# Shaping a nanobody against IscA

Our target is IscA from Micrococcales, an iron-binding protein involved in assembling iron-sulfur clusters. The site we are looking at joins a largely hydrophobic stretch of strands, a loop rich in aspartate and part of a helix.

Here is the target: MLTVTDNAQAAVKGLTADQTLPESAGLRLSLADDPGKLEVAVVSQPQPTDQVVAGSDANVYVAEDCAEVLEDQTLDAGQTADGIGFSLVPQHAG

And here is the starting nanobody: QVQLQESGGGLVEAGGSLRLSCLGSGLLSRFLAVGWFRQAPGKEREFVASIRHGDGKTNYADSVKGRFTISRDNAKNTVYLQMSSLKPEDTAVYYCAGSRGFDYDVWGQGTQVTVSS

Predicted complex (target, then binder):
């Protein structure tokens, strides 16, 4: 199961803080057409087949097509040259 | 950290073939995907091909479709780029790169491919 750091939870809360968005708004991860990339989008609600990441105060959704790829990953966020960015870190160091 | 090393570059005549190899110091299966990029002198680096670890899905730049094939051998921890029907315009430094999901963020040093007329 994908896990989400406190930094990433804060980033998602910031991205979904718009008062016009419903409480179900969250960050959705899915496979992009480019095999080397995930697609990241703010959505108003999950799709019926999405996984809802457990243990996260912020809503994080994982599309069915990338659930297996993300099973051993942690979603993190931090400062980059272009502002706050998301990253994936293996749950196991080896 | 995983480090990537390319090999197999060299001088080849137009119409010829080369196979590039990308070997990781750690398991390449820890990347979402491994890709090949190239950069000719005075030009921006461009995407060539990629292969996704989980399902083996591939992607190719239009300029190389039908001529280049990306593949992997997990037992050898290696990703290959088979280049065929080479043209002088394929001359470049070829880079292997790994993606953890949001960008290609681990890069090799590159291997020179030179295609002569």
């Amino acid at each position: 199961m994908l896990t989400v750091t406190d930094n990433a939870q804060a980033a998602v809360k910031g991205l979904t803080a718009d008062q016009t968005l419903p409480e179900s708004a969250g960050l959705r991860l899915s496979l992009a057409d480019d095999p080397g990339k995930l697609e990241v989008a703010v959505v108003s609600q999950p799709q019926p087949t999405d996984q809802v990441v457990a243990g996260s105060d912020a809503n994080v959704y994982v599309a069915e097509d990338c659930a297996e790829v993300l099973e051993d990953q942690t979603l993190d966020a931090g400062q980059t040259a272009d502002g706050i960015g998301f990253s994936l870190v293996p749950q196991h160091a080896g | 950290q995983v480090q990537l090393q390319e090999s197999g570059g060299g001088l080849v005549e137009a119409g010829g073939s080369l196979r590039l190899s990308c070997l990781g110091s750690g398991l390449l299966s820890r990347f979402l995907a491994v890709g090949w990029f190239r950069q000719a002198p005075g030009k921006e680096r461009e995407f060539v091909a990629s292969i996704r670890h989980g399902d083996g899905k591939t992607n190719y730049a239009d300029s190389v479709k039908g001529r280049f094939t990306i593949s992997r051998d997990n037992a050898k921890n290696t990703v290959y780029l088979q280049m065929s029907s080479l043209k002088p315009e394929d001359t470049a430094v070829y880079y292997c790169a790994g993606s953890r999901g949001f960008d290609y963020d681990v890069w090799g040093q590159g291997t020179q491919v030179t295609v002569s007329s």

Numbering runs sequentially along each chain, without an antibody scheme. All structures are models, and every binding outcome is computed from them rather than measured.

At the start, the binder's CDR2 residues R52, K57 and N59 gather around target P35. In CDR3, S99 and G101 hydrogen-bond to the target's backbone, while F102 lies against the strands. We compare each variant with the parent, the best design so far.

## Y to P at position 104

We begin in CDR3 with Y to P at position 104, and predicted binding is reduced. The tyrosine rests on target G36, while the proline variant cannot be placed reliably. Proline removes the aromatic ring and constrains the backbone, and either could matter.

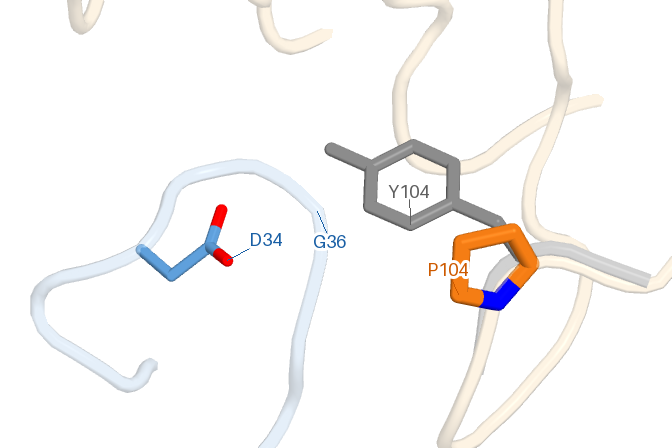
Y to P at position 104, overlaid on the parent's pose, with the old side chain gray, the new one orange and target D34 and G36 blue. Here and below, any dashes link polar atoms that lie close in one sampled model; the text follows the consensus of the predictions, so the two can differ.

## R to G at position 52, K to S at position 57

With R to G at position 52 and K to S at position 57, computed binding goes down. Both long side chains touch target P35, and R52 also reaches target L31. Shortening them leaves no dependable pose, though we cannot divide the blame.

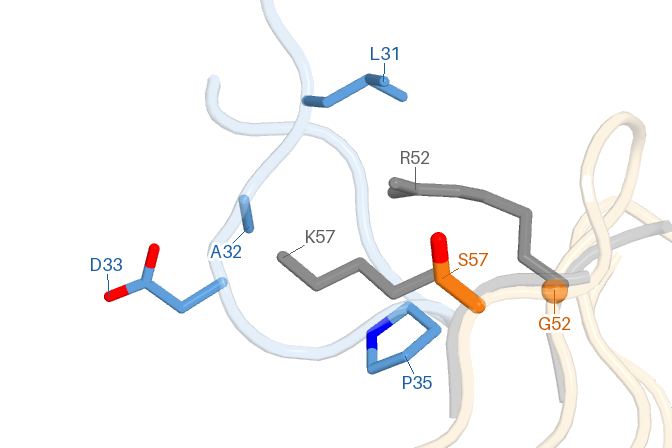
R to G at position 52 and K to S at position 57, overlaid on the parent's pose near target L31, A32, D33 and P35.

## N to R at position 59

Next comes N to R at position 59, and predicted affinity increases. Like asparagine, arginine touches target P35, but it adds a salt bridge to D34. Binder R52 and K57 also gain hydrogen bonds to the backbone of target A32 and D33, respectively. A long, positive side chain seems to suit this acidic loop, and we keep it.

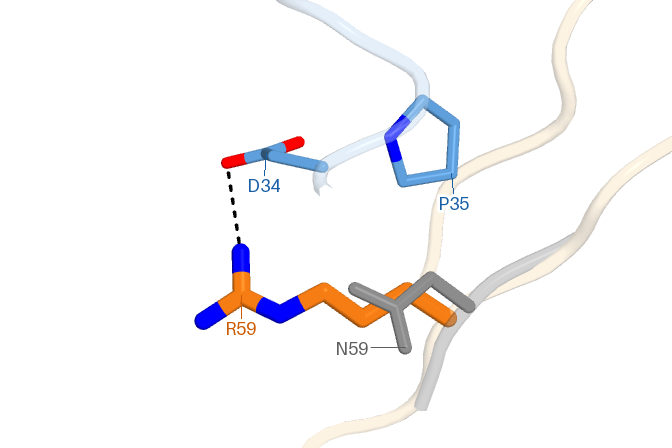
N to R at position 59, beside target D34 and P35.

## L to A at position 32, Y to E at position 104

Combine L to A at position 32 with Y to E at position 104, and predicted binding is greatly reduced. In the parent, CDR1's L32 meets target K37, L38 and V69, while Y104 only grazes G36. Lost hydrophobic packing is plausible, but with two mutations and no trustworthy pose, the cause stays open.

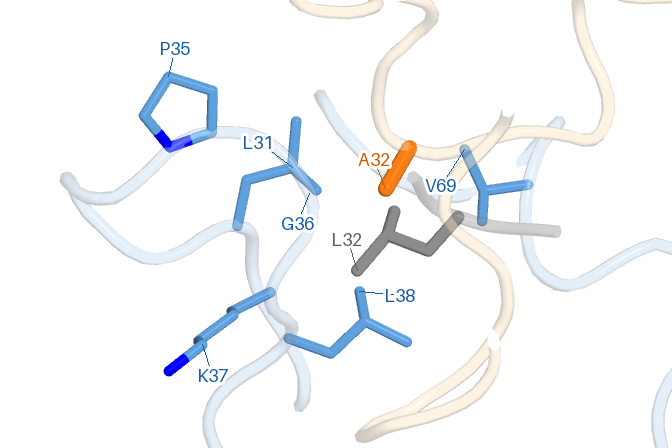
L to A at position 32, near target K37, L38 and V69.

## S to L at position 50, F to H at position 102

For S to L at position 50 with F to H at position 102, computed binding goes down sharply. S50 hardly reaches target P35, whereas F102 nestles among target L38, V40, L75, F86, S87 and L88. The variant's placement is uncertain. Polar histidine may suit that greasy patch poorly, or leucine may crowd the loop.

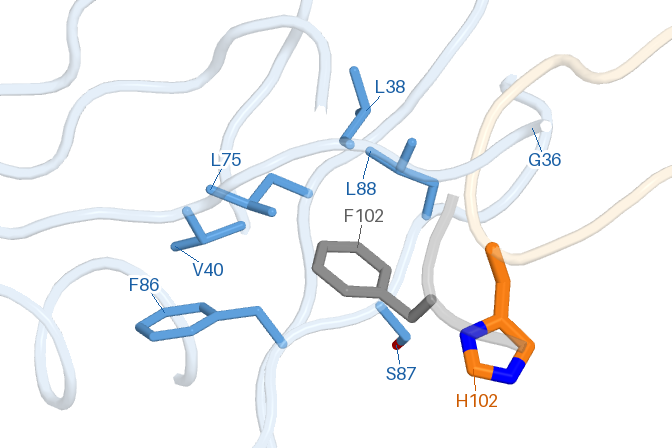
F to H at position 102, among target L38, V40, L75, F86 and L88.

## A to I at position 33

Now take A to I at position 33: predicted affinity decreases steeply. This CDR1 alanine just brushes target P35 and G36. Isoleucine gives no convincing pose, perhaps because a branched side chain has too little room here.

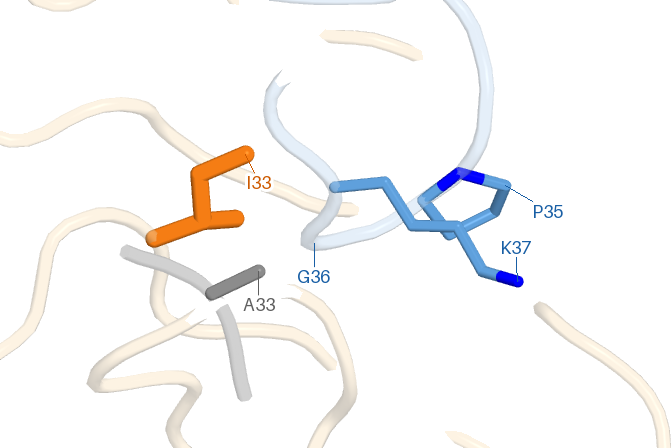
A to I at position 33, facing target P35, G36 and K37.

## T to I at position 58, R to K at position 100

With T to I at position 58 and R to K at position 100, predicted binding is improved. Position 58 only skims target P35 before and after. R100 lies on target L88 and P90, but K100 instead forms a salt bridge with D72, hydrogen-bonds to the V69 backbone and rests against Q73. Binder A33 also settles onto target P35. The contacts point toward lysine, although neither mutation is tested alone. Both carry forward.

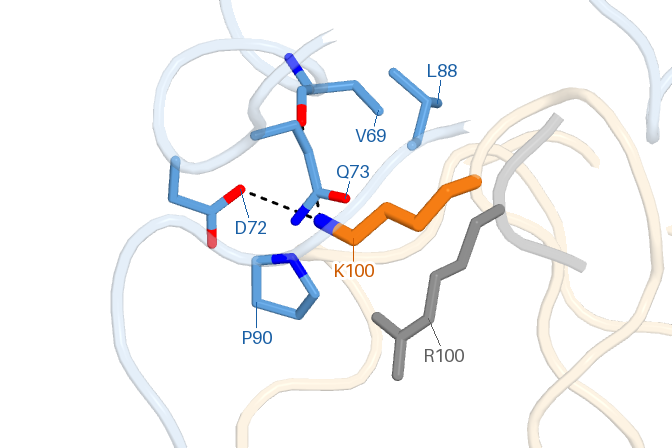
R to K at position 100, with target V69, D72, Q73, L88 and P90.

## G to V at position 54

Back in CDR2, G to V at position 54 makes computed binding go up. Glycine has no consistent contact, while valine reaches target L31. That added hydrophobic packing is the likely reason, and V54 joins the parent.

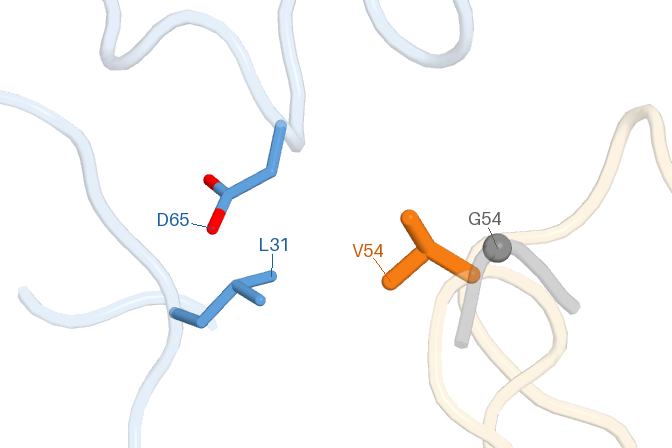
G to V at position 54, near target L31 and D65.

## R to Y at position 52

With R to Y at position 52, predicted affinity decreases markedly. Arginine lies against target L31 and P35 and hydrogen-bonds to the A32 backbone. Tyrosine keeps L31, touches G36 and V69, and bonds to the G36 backbone instead. The nanobody shifts, gaining some contacts but separating its L32, V54 and K57 from target K37, L31 and D33, respectively. Apparently the gains do not cover the losses.

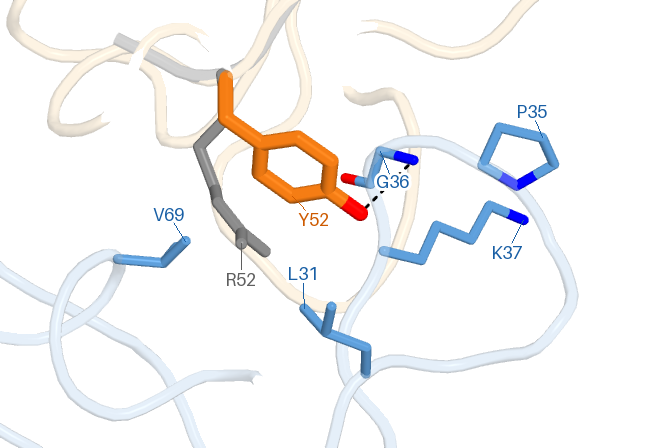
R to Y at position 52 near target L31, G36 and V69, with the parent overlaid on the new pose.

## K to I at position 100

What about K to I at position 100? Predicted binding is reduced. Isoleucine touches target Q73 and L88 but can form neither the D72 salt bridge nor the V69 hydrogen bond, and binder F102 loses target L38. This suggests that lysine's charged tip is worth more here than nonpolar packing.

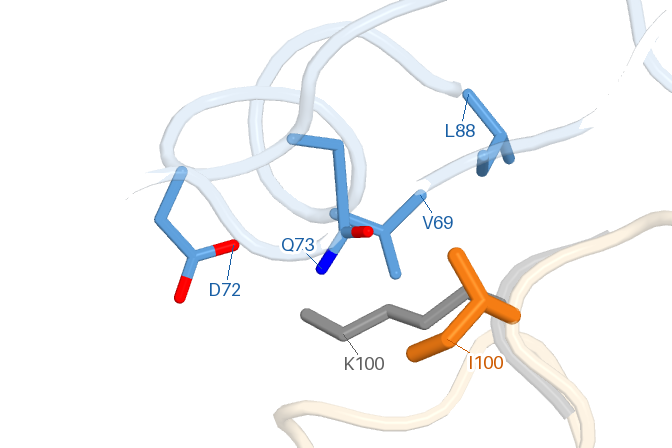
K to I at position 100, beside target V69, D72, Q73 and L88.

## A to G at position 33, K to P at position 57

Pair A to G at position 33 with K to P at position 57, and computed binding goes far down. Position 33 remains marginal to the interface, while proline gives up the salt bridge that K57 now makes with target D33. The binder moves, R52 and V54 leave target L31, and R52 loses its hydrogen bond. Lost charge or altered backbone flexibility at either position could be responsible.

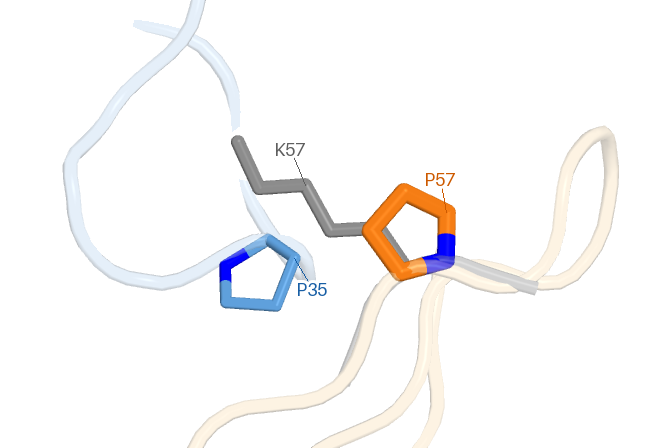
K to P at position 57 near target P35, with the parent overlaid on the new pose.

## R to D at position 52

After R to D at position 52, predicted binding is strongly reduced. Arginine's hold on target L31, A32 and P35 gives way to no reliable arrangement. Aspartate is short and negative, probably a poor partner for an acidic loop.

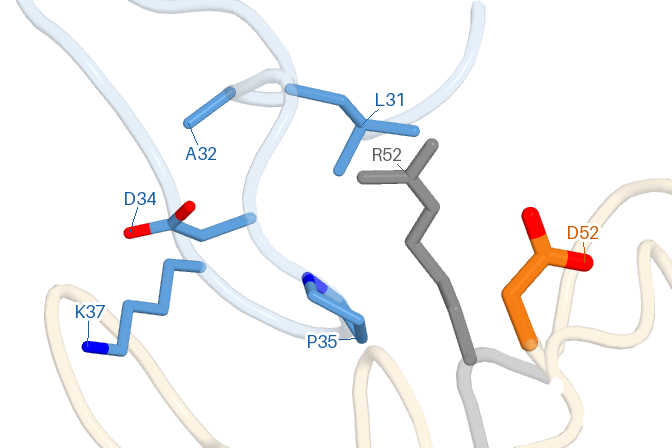
R to D at position 52, near target L31, A32, D34 and P35.

## R to K at position 52

With R to K at position 52, predicted affinity decreases sharply. Lysine keeps the charge, yet yields no credible pose. We can infer that packing on target L31 and P35 while bonding to A32 calls for arginine's reach and flat guanidinium group.

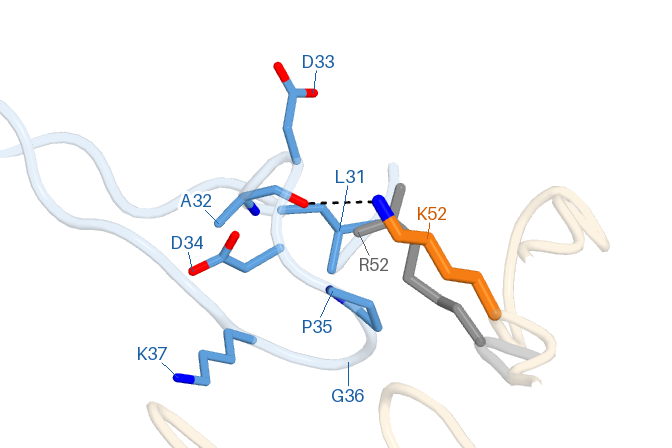
R to K at position 52, alongside target L31, A32, D33 and P35.

## G to Y at position 101

In CDR3, G to Y at position 101 sends computed binding steeply down. The backbone hydrogen bond to target L38 survives, and tyrosine adds packing on L38, V69, L70, Q73 and L88, with hydrogen bonds to V69 and Q73. But binder K100 loses target V69, D72 and Q73. Displacing lysine may explain part of the drop; glycine's flexibility may matter too.

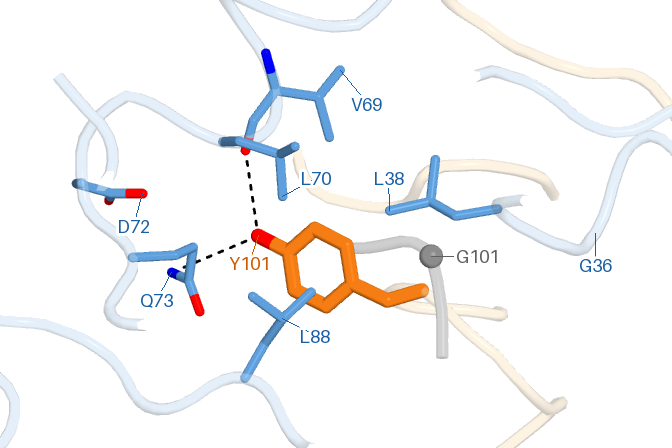
G to Y at position 101, among target L38, V69, L70, Q73 and L88.

## R to L at position 52

For R to L at position 52, predicted binding is greatly reduced. Leucine retains target L31 but loses P35 and the A32 hydrogen bond. The binder repositions, and despite new contacts elsewhere, its V54 and K57 lose their packing. Hydrophobic contact alone seems unable to hold CDR2 in place.

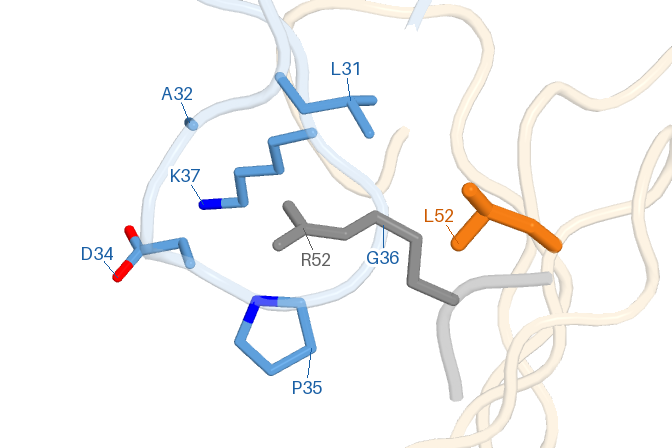
R to L at position 52, near target L31, A32 and P35.

## I to V at position 51, R to Y at position 52

With I to V at position 51 and R to Y at position 52, predicted affinity decreases by a wide margin. Position 51 loses its faint touch on target P35. Tyrosine again bonds to target G36 in a shifted pose, with binder V54 off target L31. Valine evidently does not rescue it.

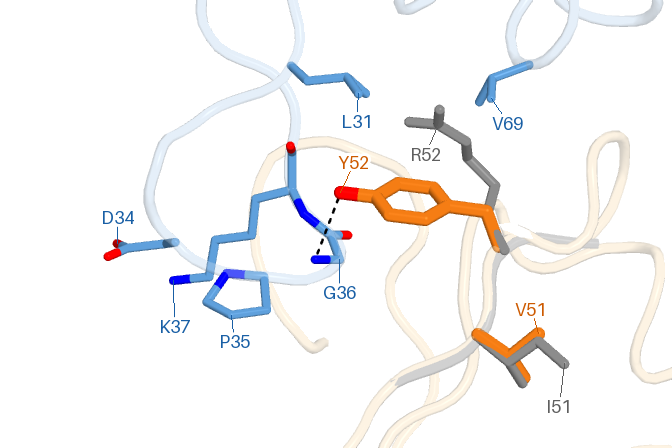
I to V at position 51 and R to Y at position 52 near target L31, P35, G36 and V69, with the parent overlaid on the new pose.

## What IscA wants from a binder

The best design carries G to V at position 54, T to I at position 58, N to R at position 59 and R to K at position 100. Its predicted binding is greatly improved over the start, though confidence in the modelled interface is moderate.

Here is its sequence: QVQLQESGGGLVEAGGSLRLSCLGSGLLSRFLAVGWFRQAPGKEREFVASIRHVDGKIRYADSVKGRFTISRDNAKNTVYLQMSSLKPEDTAVYYCAGSKGFDYDVWGQGTQVTVSS

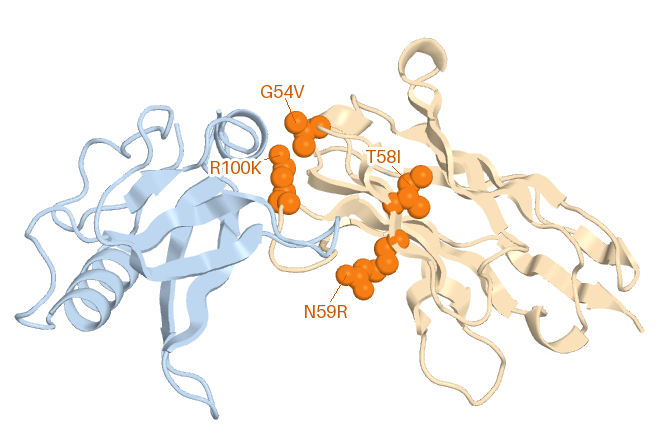
The final complex, with the target pale blue, the binder pale orange and the mutated side chains as orange spheres.

The predictions favor positive side chains along the target's acidic loop. Binder R52 bonds to the backbone there, and no replacement tried matches it. K57 pairs with target D33, and R59 lies on target D34 and P35, although its earlier salt bridge is absent from the final model. Near the helix, they favor lysine at binder position 100, reaching target D72.

They also favor hydrophobic partners for the nonpolar surfaces: binder V54 on target L31, binder L32 on target L38, and the binder's F102 ring across the strands. Binder S99 and G101 add hydrogen bonds to the backbone of target G36 and L38.

The models argue against bulk at binder positions 33 and 101, proline at 104, and stripping CDR2 of its positive charges. Above all, they disfavor gaining new contacts at the expense of those that already hold the loops in place.